User: The target is a DUF433 domain-containing protein.

Target sequence: MSKDELLARISVDPGVCFGKPCITGHRIWVSLVLDLLAAGWSHREILDNYPGLDDADVLVCIAYGAEMTHTSPGQRPGVASFHQPGPERA

Starting minibinder: MSEEEKKALAERVADEMMELFARKTDVMSLEEAIKEVSREAMKELGKIKSEEDFEDVLKYIKEYMLREYSMPKMVLNEFSKEFRELYRAQ

The two are predicted to dock like this:
């Protein structure tokens, strides 16, 4: 499944998942799945606890997270180099 | 408490928990959010005098959150652990 196909499976609807980015057709918001992975839960463990999800749904969440960290194609932000907020100290 | 009363309480508390949970996971870790949502829910659940009724309401909350929100079982188990700890401590 291509990246575009994976990302097309995500929707934002105020009446679903409290308006958060959500897997289309499910009530599971993307960031919850990513938080579970970050907490150390495996792909299989997540699927075992979500009978309605399949492998592609987890990949969709990962693809969405990756897309949020990508720079625009061939383009830097308008004021460039301010990707990092940068306060190490007050 | 009658079965109808326990289920009605469980559904109302679960809906409130989900609204709060969705907001808190935006601003704190998954673990911290579970603890904070559990403390808030215990403001109502802690009023249940019978441990048997408390366990019934907890069971109904988990069933409702799984069914209506597709909440992962690992998250439901963490909520259960927090609820029992807080109930026992009061």
């Amino acid at each position: 499944m291509s990246k575009d196909e994976l990302l097309a499976r995500i929707s934002v609807d105020p009446g679903v998942c409290f308006g958060k980015p959500c897997i289309t057709g499910h009530r599971i918001w993307v960031s919850l799945v990513l938080d579970l992975l970050a907490a150390g839960w495996s792909h299989r463990e997540i699927l075992d606890n979500y009978p309605g999800l399949d492998d592609a749904d987890v990949l969709v969440c990962i693809a969405y997270g990756a897309e949020m960290t990508h720079t625009s194609p061939g383009q830097r932000p308008g004021v460039a180099s301010f990707h990092q907020p940068g306060p190490e100290r007050a | 408490m009658s079965e109808e009363e326990k289920k009605a309480l469980a559904e109302r508390v679960a809906d409130e928990m989900m609204e709060l949970f969705a907001r808190k996971t935006d601003v704190m870790s998954l673990e911290e959010a579970i603890k904070e949502v559990s403390r808030e829910a215990m403001k109502e659940l802690g009023k249940i005098k019978s441990e048997e009724d408390f366990e019934d309401v907890l069971k109904y909350i988990k069933e409702y959150m799984l069914r209506e929100y597709s909440m992962p079982k690992m998250v439901l188990n963490e909520f259960s652990k927090e609820f029992r700890e807080l109930y026992r401590a009061q």

Model: All structures and binding effects here are a model's predictions, with no experiment behind them.

User: What happens with M18K and E19D? In the binder's first helix, Met18 rests against target Phe18 and Trp29, and Glu19 against Phe18.

Model: The variant ranks far worse than the starting design, which remains the incumbent. No reliable binding pose emerges. A charged lysine is probably a poor replacement for methionine against aromatic rings, though the shorter aspartate may contribute.

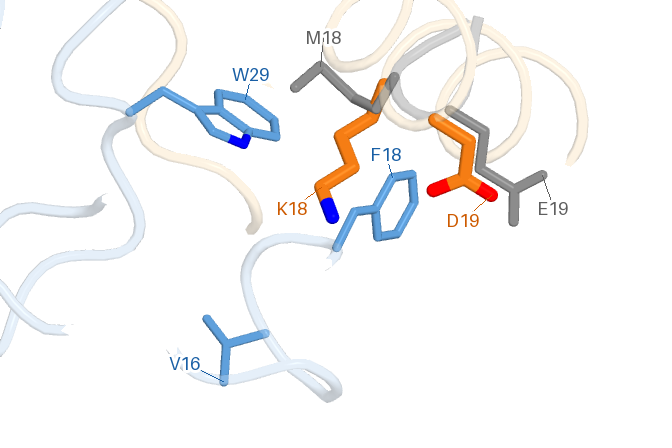
M18K and E19D near target Val16, Phe18 and Trp29, with old side chains gray, new ones orange and target residues blue. In every panel, a dashed line is a polar contact in that particular model; only those that persist from model to model count as bonds in the text.

User: And E19R with A22G? Binder Ala22, also in helix 1, contacts target Phe18, Lys20 and Trp29, and its backbone hydrogen-bonds to Lys20.

Model: Predicted binding is reduced, and the placement is uncertain. Glycine removes a methyl group from the aromatic patch and may loosen the helix, but the charge reversal at 19 cannot be excluded.

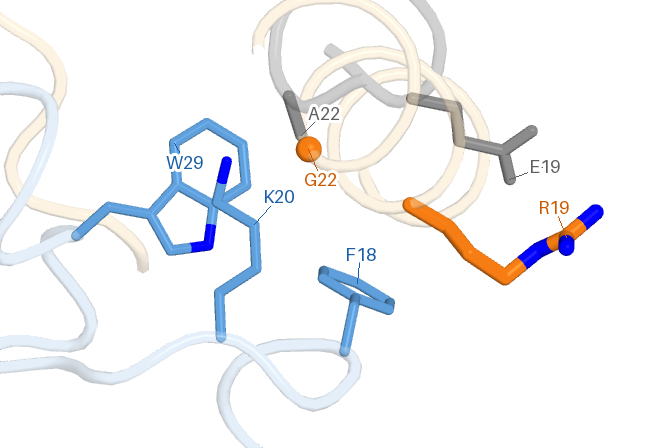
A22G and E19R beside target Phe18, Lys20 and Trp29.

User: What about A22V with F21E? The binder's Phe21 lies against target Trp29 and Leu32.

Model: The predicted effect is strongly negative, with no dependable pose. Glutamate would put a charge on a hydrophobic surface, while branched valine may crowd the space alanine fills.

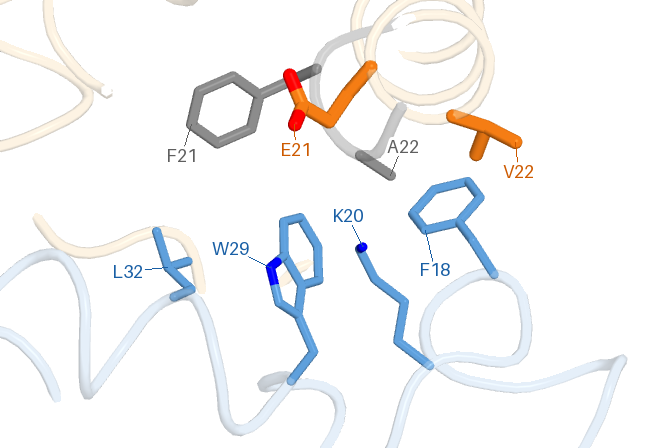
A22V and F21E overlaid on the incumbent's pose, with target Phe18, Lys20, Trp29 and Leu32.

User: Suppose E19L accompanies M74R. Met74, in binder helix 4, touches target Leu36, Trp41, Ile46 and Asn49.

Model: Predicted binding is essentially unchanged, so the incumbent stays. Leu19 still meets Phe18. Arg74 keeps Trp41, forms a salt bridge with Glu45 and hydrogen-bonds through its backbone to Asn49. These polar gains may offset the loss of Leu36 and Ile46.

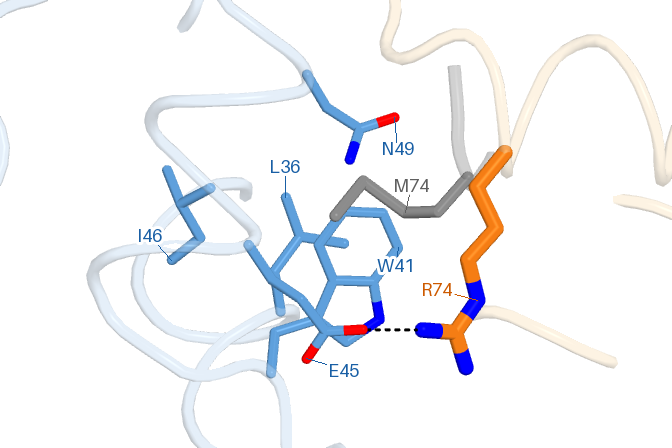
M74R among target Leu36, Trp41, Glu45, Ile46 and Asn49.

User: How does F21E fare with E68R? Glu68, in binder helix 3, makes a salt bridge and a backbone hydrogen bond with target Arg27.

Model: This variant is expected to be a much weaker binder, and its position is unresolved. Either substitution could be responsible: one strips an aromatic partner from Trp29, and the other sets a positive charge against Arg27.

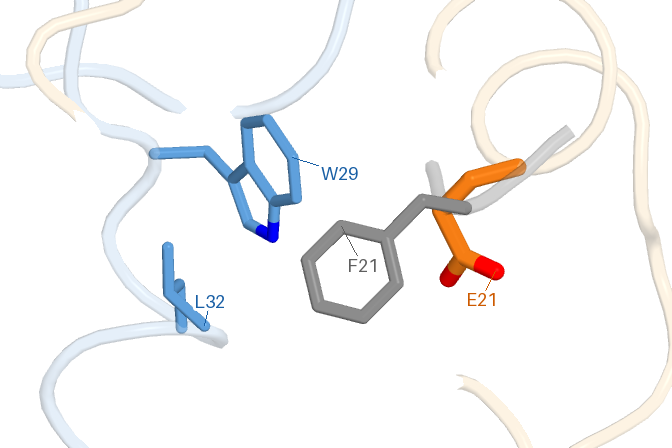
F21E overlaid on the incumbent's pose, beside target Trp29 and Leu32.

User: Next are S70E and K73H. Binder Ser70 sits in a loop against target Tyr50, and Lys73, in helix 4, touches Asn49.

Model: It ranks far better and becomes the incumbent. Glu70 contacts His26 and Ile28 and hydrogen-bonds to His26 and the Arg27 backbone, while His73 only grazes Asn49. Elsewhere, binder Leu30 and Met71 pick up target Leu32 as Phe21 loses it, and the Glu68 salt bridge drops out. Glutamate plausibly anchors the loop by reaching donors that serine cannot, although the two substitutions arrive together.

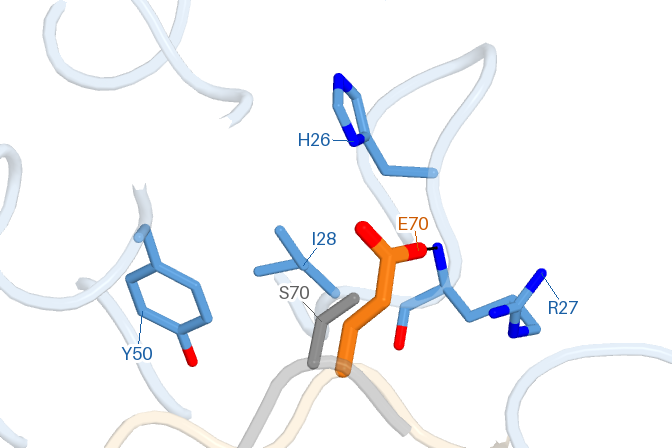
S70E with target His26, Arg27, Ile28 and Tyr50.

User: What do L30W and Y69F add? Leu30, in binder helix 2, touches target Leu32 and Leu36, and Tyr69, in helix 3, touches Phe18.

Model: Predicted binding is improved, and both are carried forward. Each new residue keeps the same partners. Binder Met71 gains Trp29 and His73 gains Pro51, while Glu19 eases away from Phe18. Tryptophan may cover the leucines more fully, and dropping the hydroxyl may suit a nonpolar neighbor, but their shares cannot be separated.

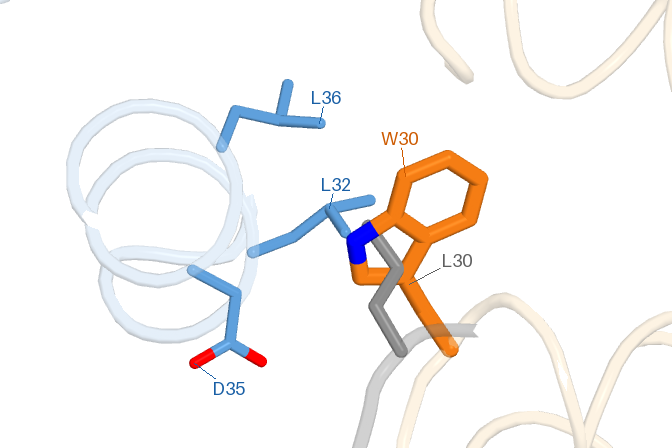
L30W near target Leu32, Asp35 and Leu36.

User: And E19R with V75L? Binder Glu19 now only brushes target Phe18, as Val75 in helix 4 does Leu32.

Model: The predicted effect is strongly negative. Arg19 stays marginal and Leu75 settles against Leu32, but binder Met71 loses Trp29, and His73 loses its contact and backbone hydrogen bond with Asn49. The larger leucine may displace the neighboring segment.

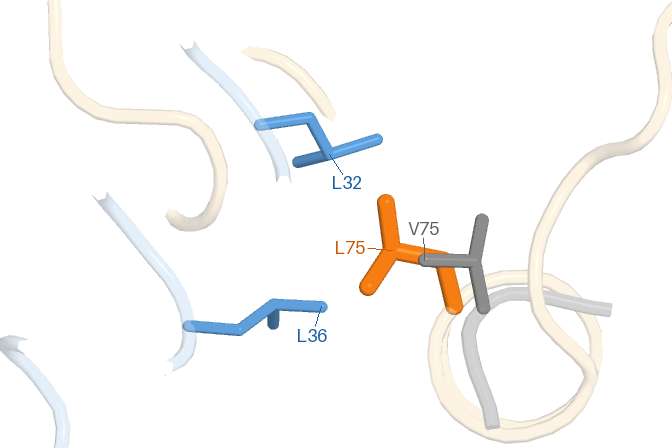
V75L beside target Leu32 and Leu36.

User: What about A22M and M74Y? Binder Ala22 sits against target Phe18 and Trp29, and Met74 against Leu36 and Trp41. Their backbones hydrogen-bond to Lys20 and Asn49, respectively.

Model: The variant ranks far worse and has no convincing pose. Both side chains grow, and crowding seems especially plausible at 22, where the backbone already lies close to the target.

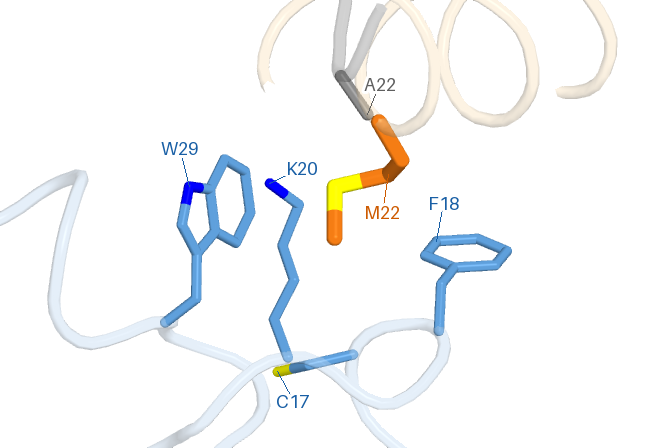
A22M near target Cys17, Phe18, Lys20 and Trp29.

User: Suppose E19R comes with H73K. Binder His73 touches target Asn49 and Pro51 and shares a backbone-to-backbone hydrogen bond with Asn49.

Model: It ranks about level with the incumbent, which stays. Lys73 preserves those interactions, and Arg19 leans on Phe18. Arginine thus appears tolerated at 19, shifting suspicion toward A22G and V75L in the earlier pairings.

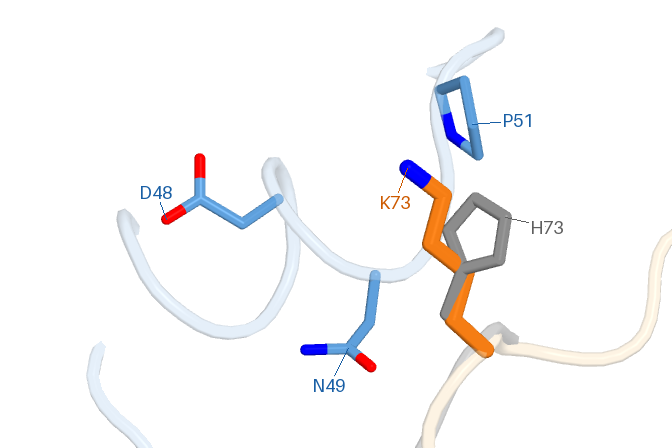
H73K beside target Asp48, Asn49 and Pro51.

User: And H73K with K81R? Lys81, farther along binder helix 4, has no persistent target contact.

Model: Predicted binding is again about unchanged, and neither is kept. Arg81 makes no lasting contact either. Lys73 retains Asn49 and the hydrogen bond, though not Pro51. A backbone bond can survive a side-chain swap, and this tolerance suggests that Glu70 supplied most of the earlier gain.

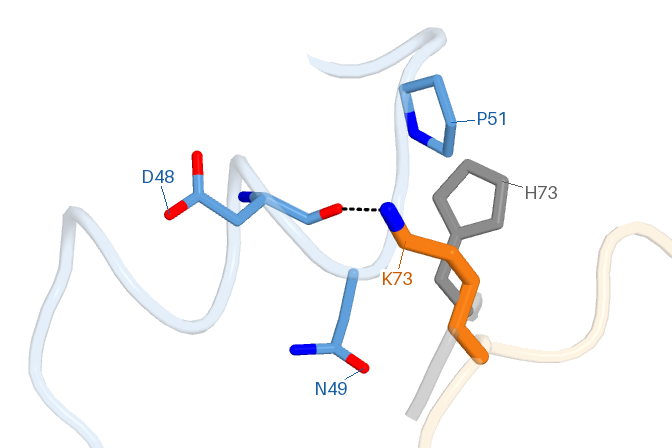
H73K with target Asp48, Asn49 and Pro51.

User: What follows from D26E and V75T? Asp26, in binder helix 1, forms a salt bridge with target Lys20, while Val75 skims Leu32.

Model: A much weaker binder is expected, with no settled pose. The extra methylene might misalign the salt bridge, or threonine's hydroxyl might sit poorly beside leucine. The contacts do not decide between them.

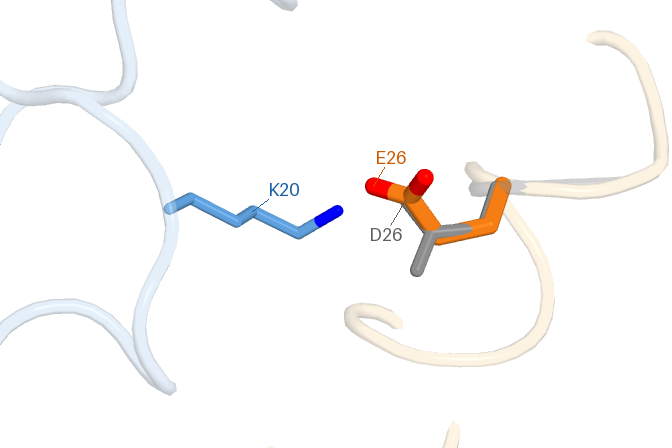
D26E overlaid on the incumbent's pose, with target Lys20.

User: How about F69N and E70W? Binder Phe69 touches target Phe18. Glu70 contacts His26, Arg27 and Ile28, hydrogen-bonding to His26 and the Arg27 backbone.

Model: Predicted binding is sharply reduced, and the model cannot place the variant reliably. Asparagine gives up the aromatic contact, and bulky tryptophan cannot accept hydrogen bonds as glutamate does, so both may hurt.

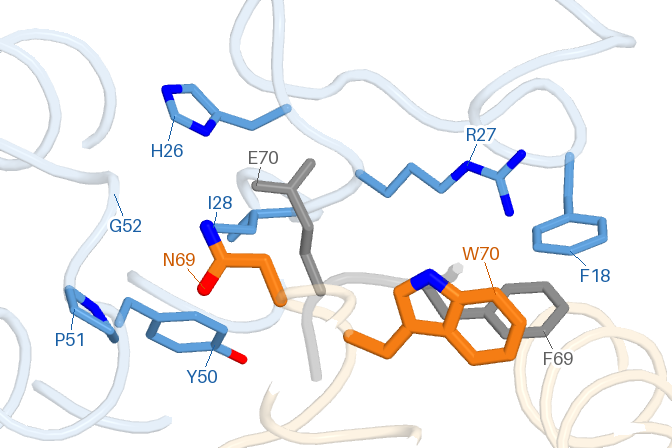
E70W and F69N among target Phe18, His26, Arg27, Ile28, Tyr50, Pro51 and Gly52.

User: And E70Y with F21I? The binder's Phe21 now rests on target Trp29 alone.

Model: This ranks far worse, with an uncertain pose. Tyrosine probably cannot reproduce the carboxylate's hydrogen bonds, and isoleucine, though hydrophobic, offers Trp29 no flat ring.

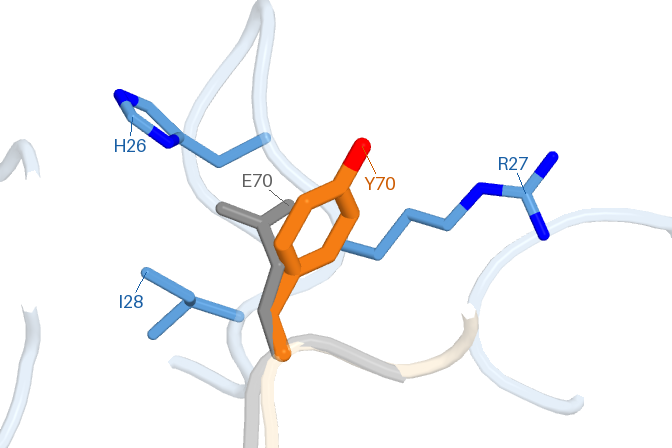
E70Y overlaid on the incumbent's pose, with target His26, Arg27 and Ile28.

User: What if F69A is paired with V75I, changing the binder's contact with target Phe18 and its light touch on Leu32?

Model: The predicted effect is large and negative. Ala69 leaves Phe18 and only grazes Arg27, while Ile75 remains marginal at Leu32. Binder Glu19 regains Phe18, but Met18 and Met71 both lose Trp29. Removing the ring likely unsettles the aromatic cluster, although V75I is not cleared.

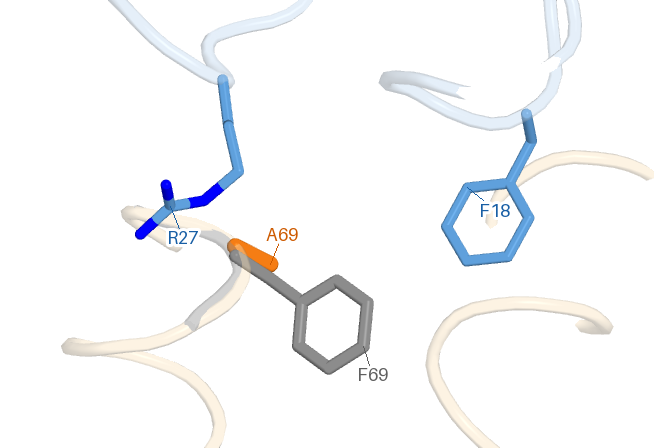
F69A near target Phe18 and Arg27.

User: What about F21Y with A22M, at the two binder positions that adjoin each other against target Trp29?

Model: Predicted binding is greatly reduced, and no trustworthy pose appears. Both variants containing Met22 fare badly, consistent with limited room there, though tyrosine's hydroxyl could carry its own cost.

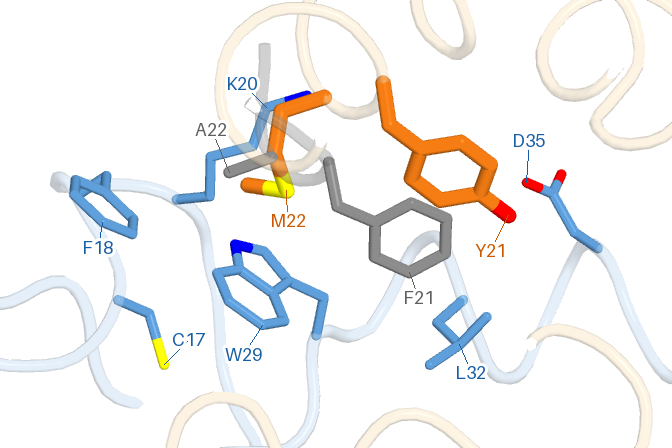
A22M and F21Y with target Cys17, Phe18, Lys20, Trp29, Leu32 and Asp35.

User: And M74D with V75L? Binder Met74 touches target Leu36 and Trp41 and has its backbone bond to Asn49, while Val75 scarcely reaches Leu32.

Model: The variant ranks better and becomes the incumbent. Asp74 keeps Trp41 and the backbone bond and adds a side-chain hydrogen bond to Asn49. Leu75 nestles against Leu32 and Trp41, and binder Trp30 trades Leu32 for Trp41. Since Leu75 fared badly in a variant retaining Met74, the shorter aspartate may make room for it, letting leucine take over the hydrophobic role.

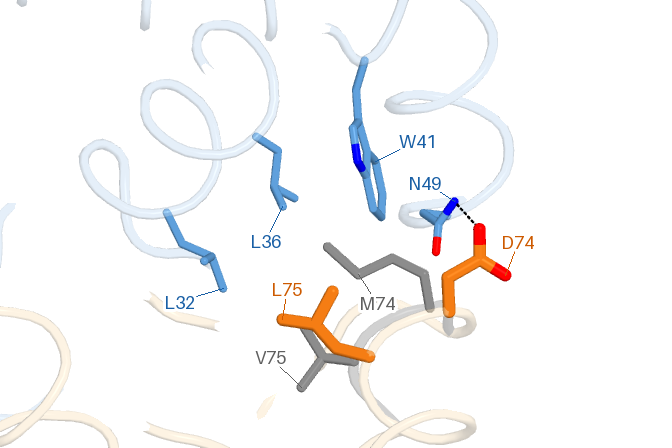
M74D and V75L among target Leu32, Leu36, Trp41 and Asn49.

User: What do E68D and D74E do? Binder Glu68 currently has both its salt bridge and its backbone bond to target Arg27, and Asp74 engages Trp41 and Asn49.

Model: A far weaker binder is predicted. The backbone bonds survive, but Asp68 loses the salt bridge. Glu74 keeps Trp41 yet loses the side-chain hydrogen bond to Asn49, and binder Trp30 parts from Trp41. Charges are preserved, so reach probably matters, with one side chain too short, the other too long, or both.

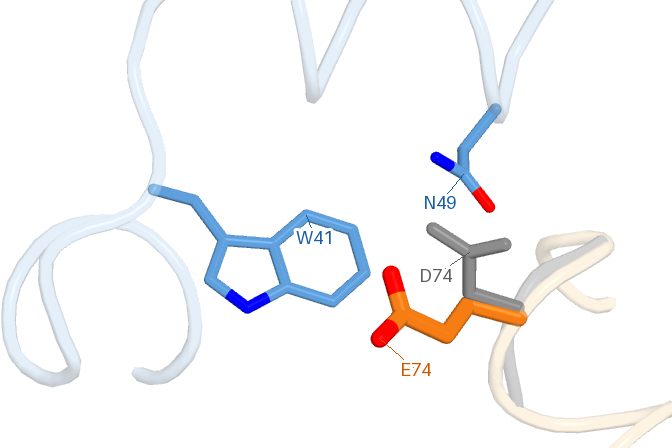
D74E beside target Trp41 and Asn49.

User: Which design is best overall?

Model: The one carrying L30W, Y69F, S70E, K73H, M74D and V75L. It ranks far better than the start and has a confidently predicted interface.

Final sequence: MSEEEKKALAERVADEMMELFARKTDVMSWEEAIKEVSREAMKELGKIKSEEDFEDVLKYIKEYMLREFEMPHDLLNEFSKEFRELYRAQ

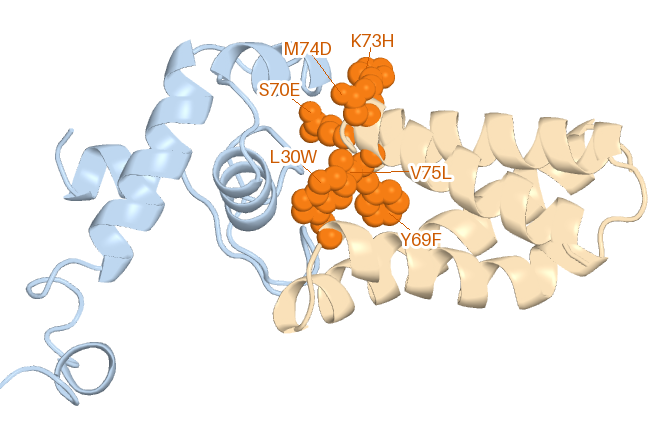
The final complex, with the target pale blue, the binder pale orange and side chains that differ from the start as orange spheres.

User: What does this target want from a binder?

Model: The predictions favor hydrophobic cover for target Phe18 and Trp29, supplied by binder Met18, aromatic Phe21 and Phe69, and small Ala22. The target's Leu32, Leu36 and Trp41 suit binder Trp30 and Leu75, with the leucine favored alongside a short Asp74.

They also favor acidic side chains of the right length: binder Glu70 for target His26 and the Arg27 backbone, Glu68 for the Arg27 side chain, Asp26 for Lys20, and Asp74 for Asn49. Binder positions 19, 73 and 81 appear tolerant of the replacements tried.

Because substitutions come in pairs, individual penalties are inferred. The predictions argue against charge at binder 18 or 21, glycine or larger residues at 22, losing the ring at 69, aromatics at 70, and treating aspartate and glutamate as interchangeable.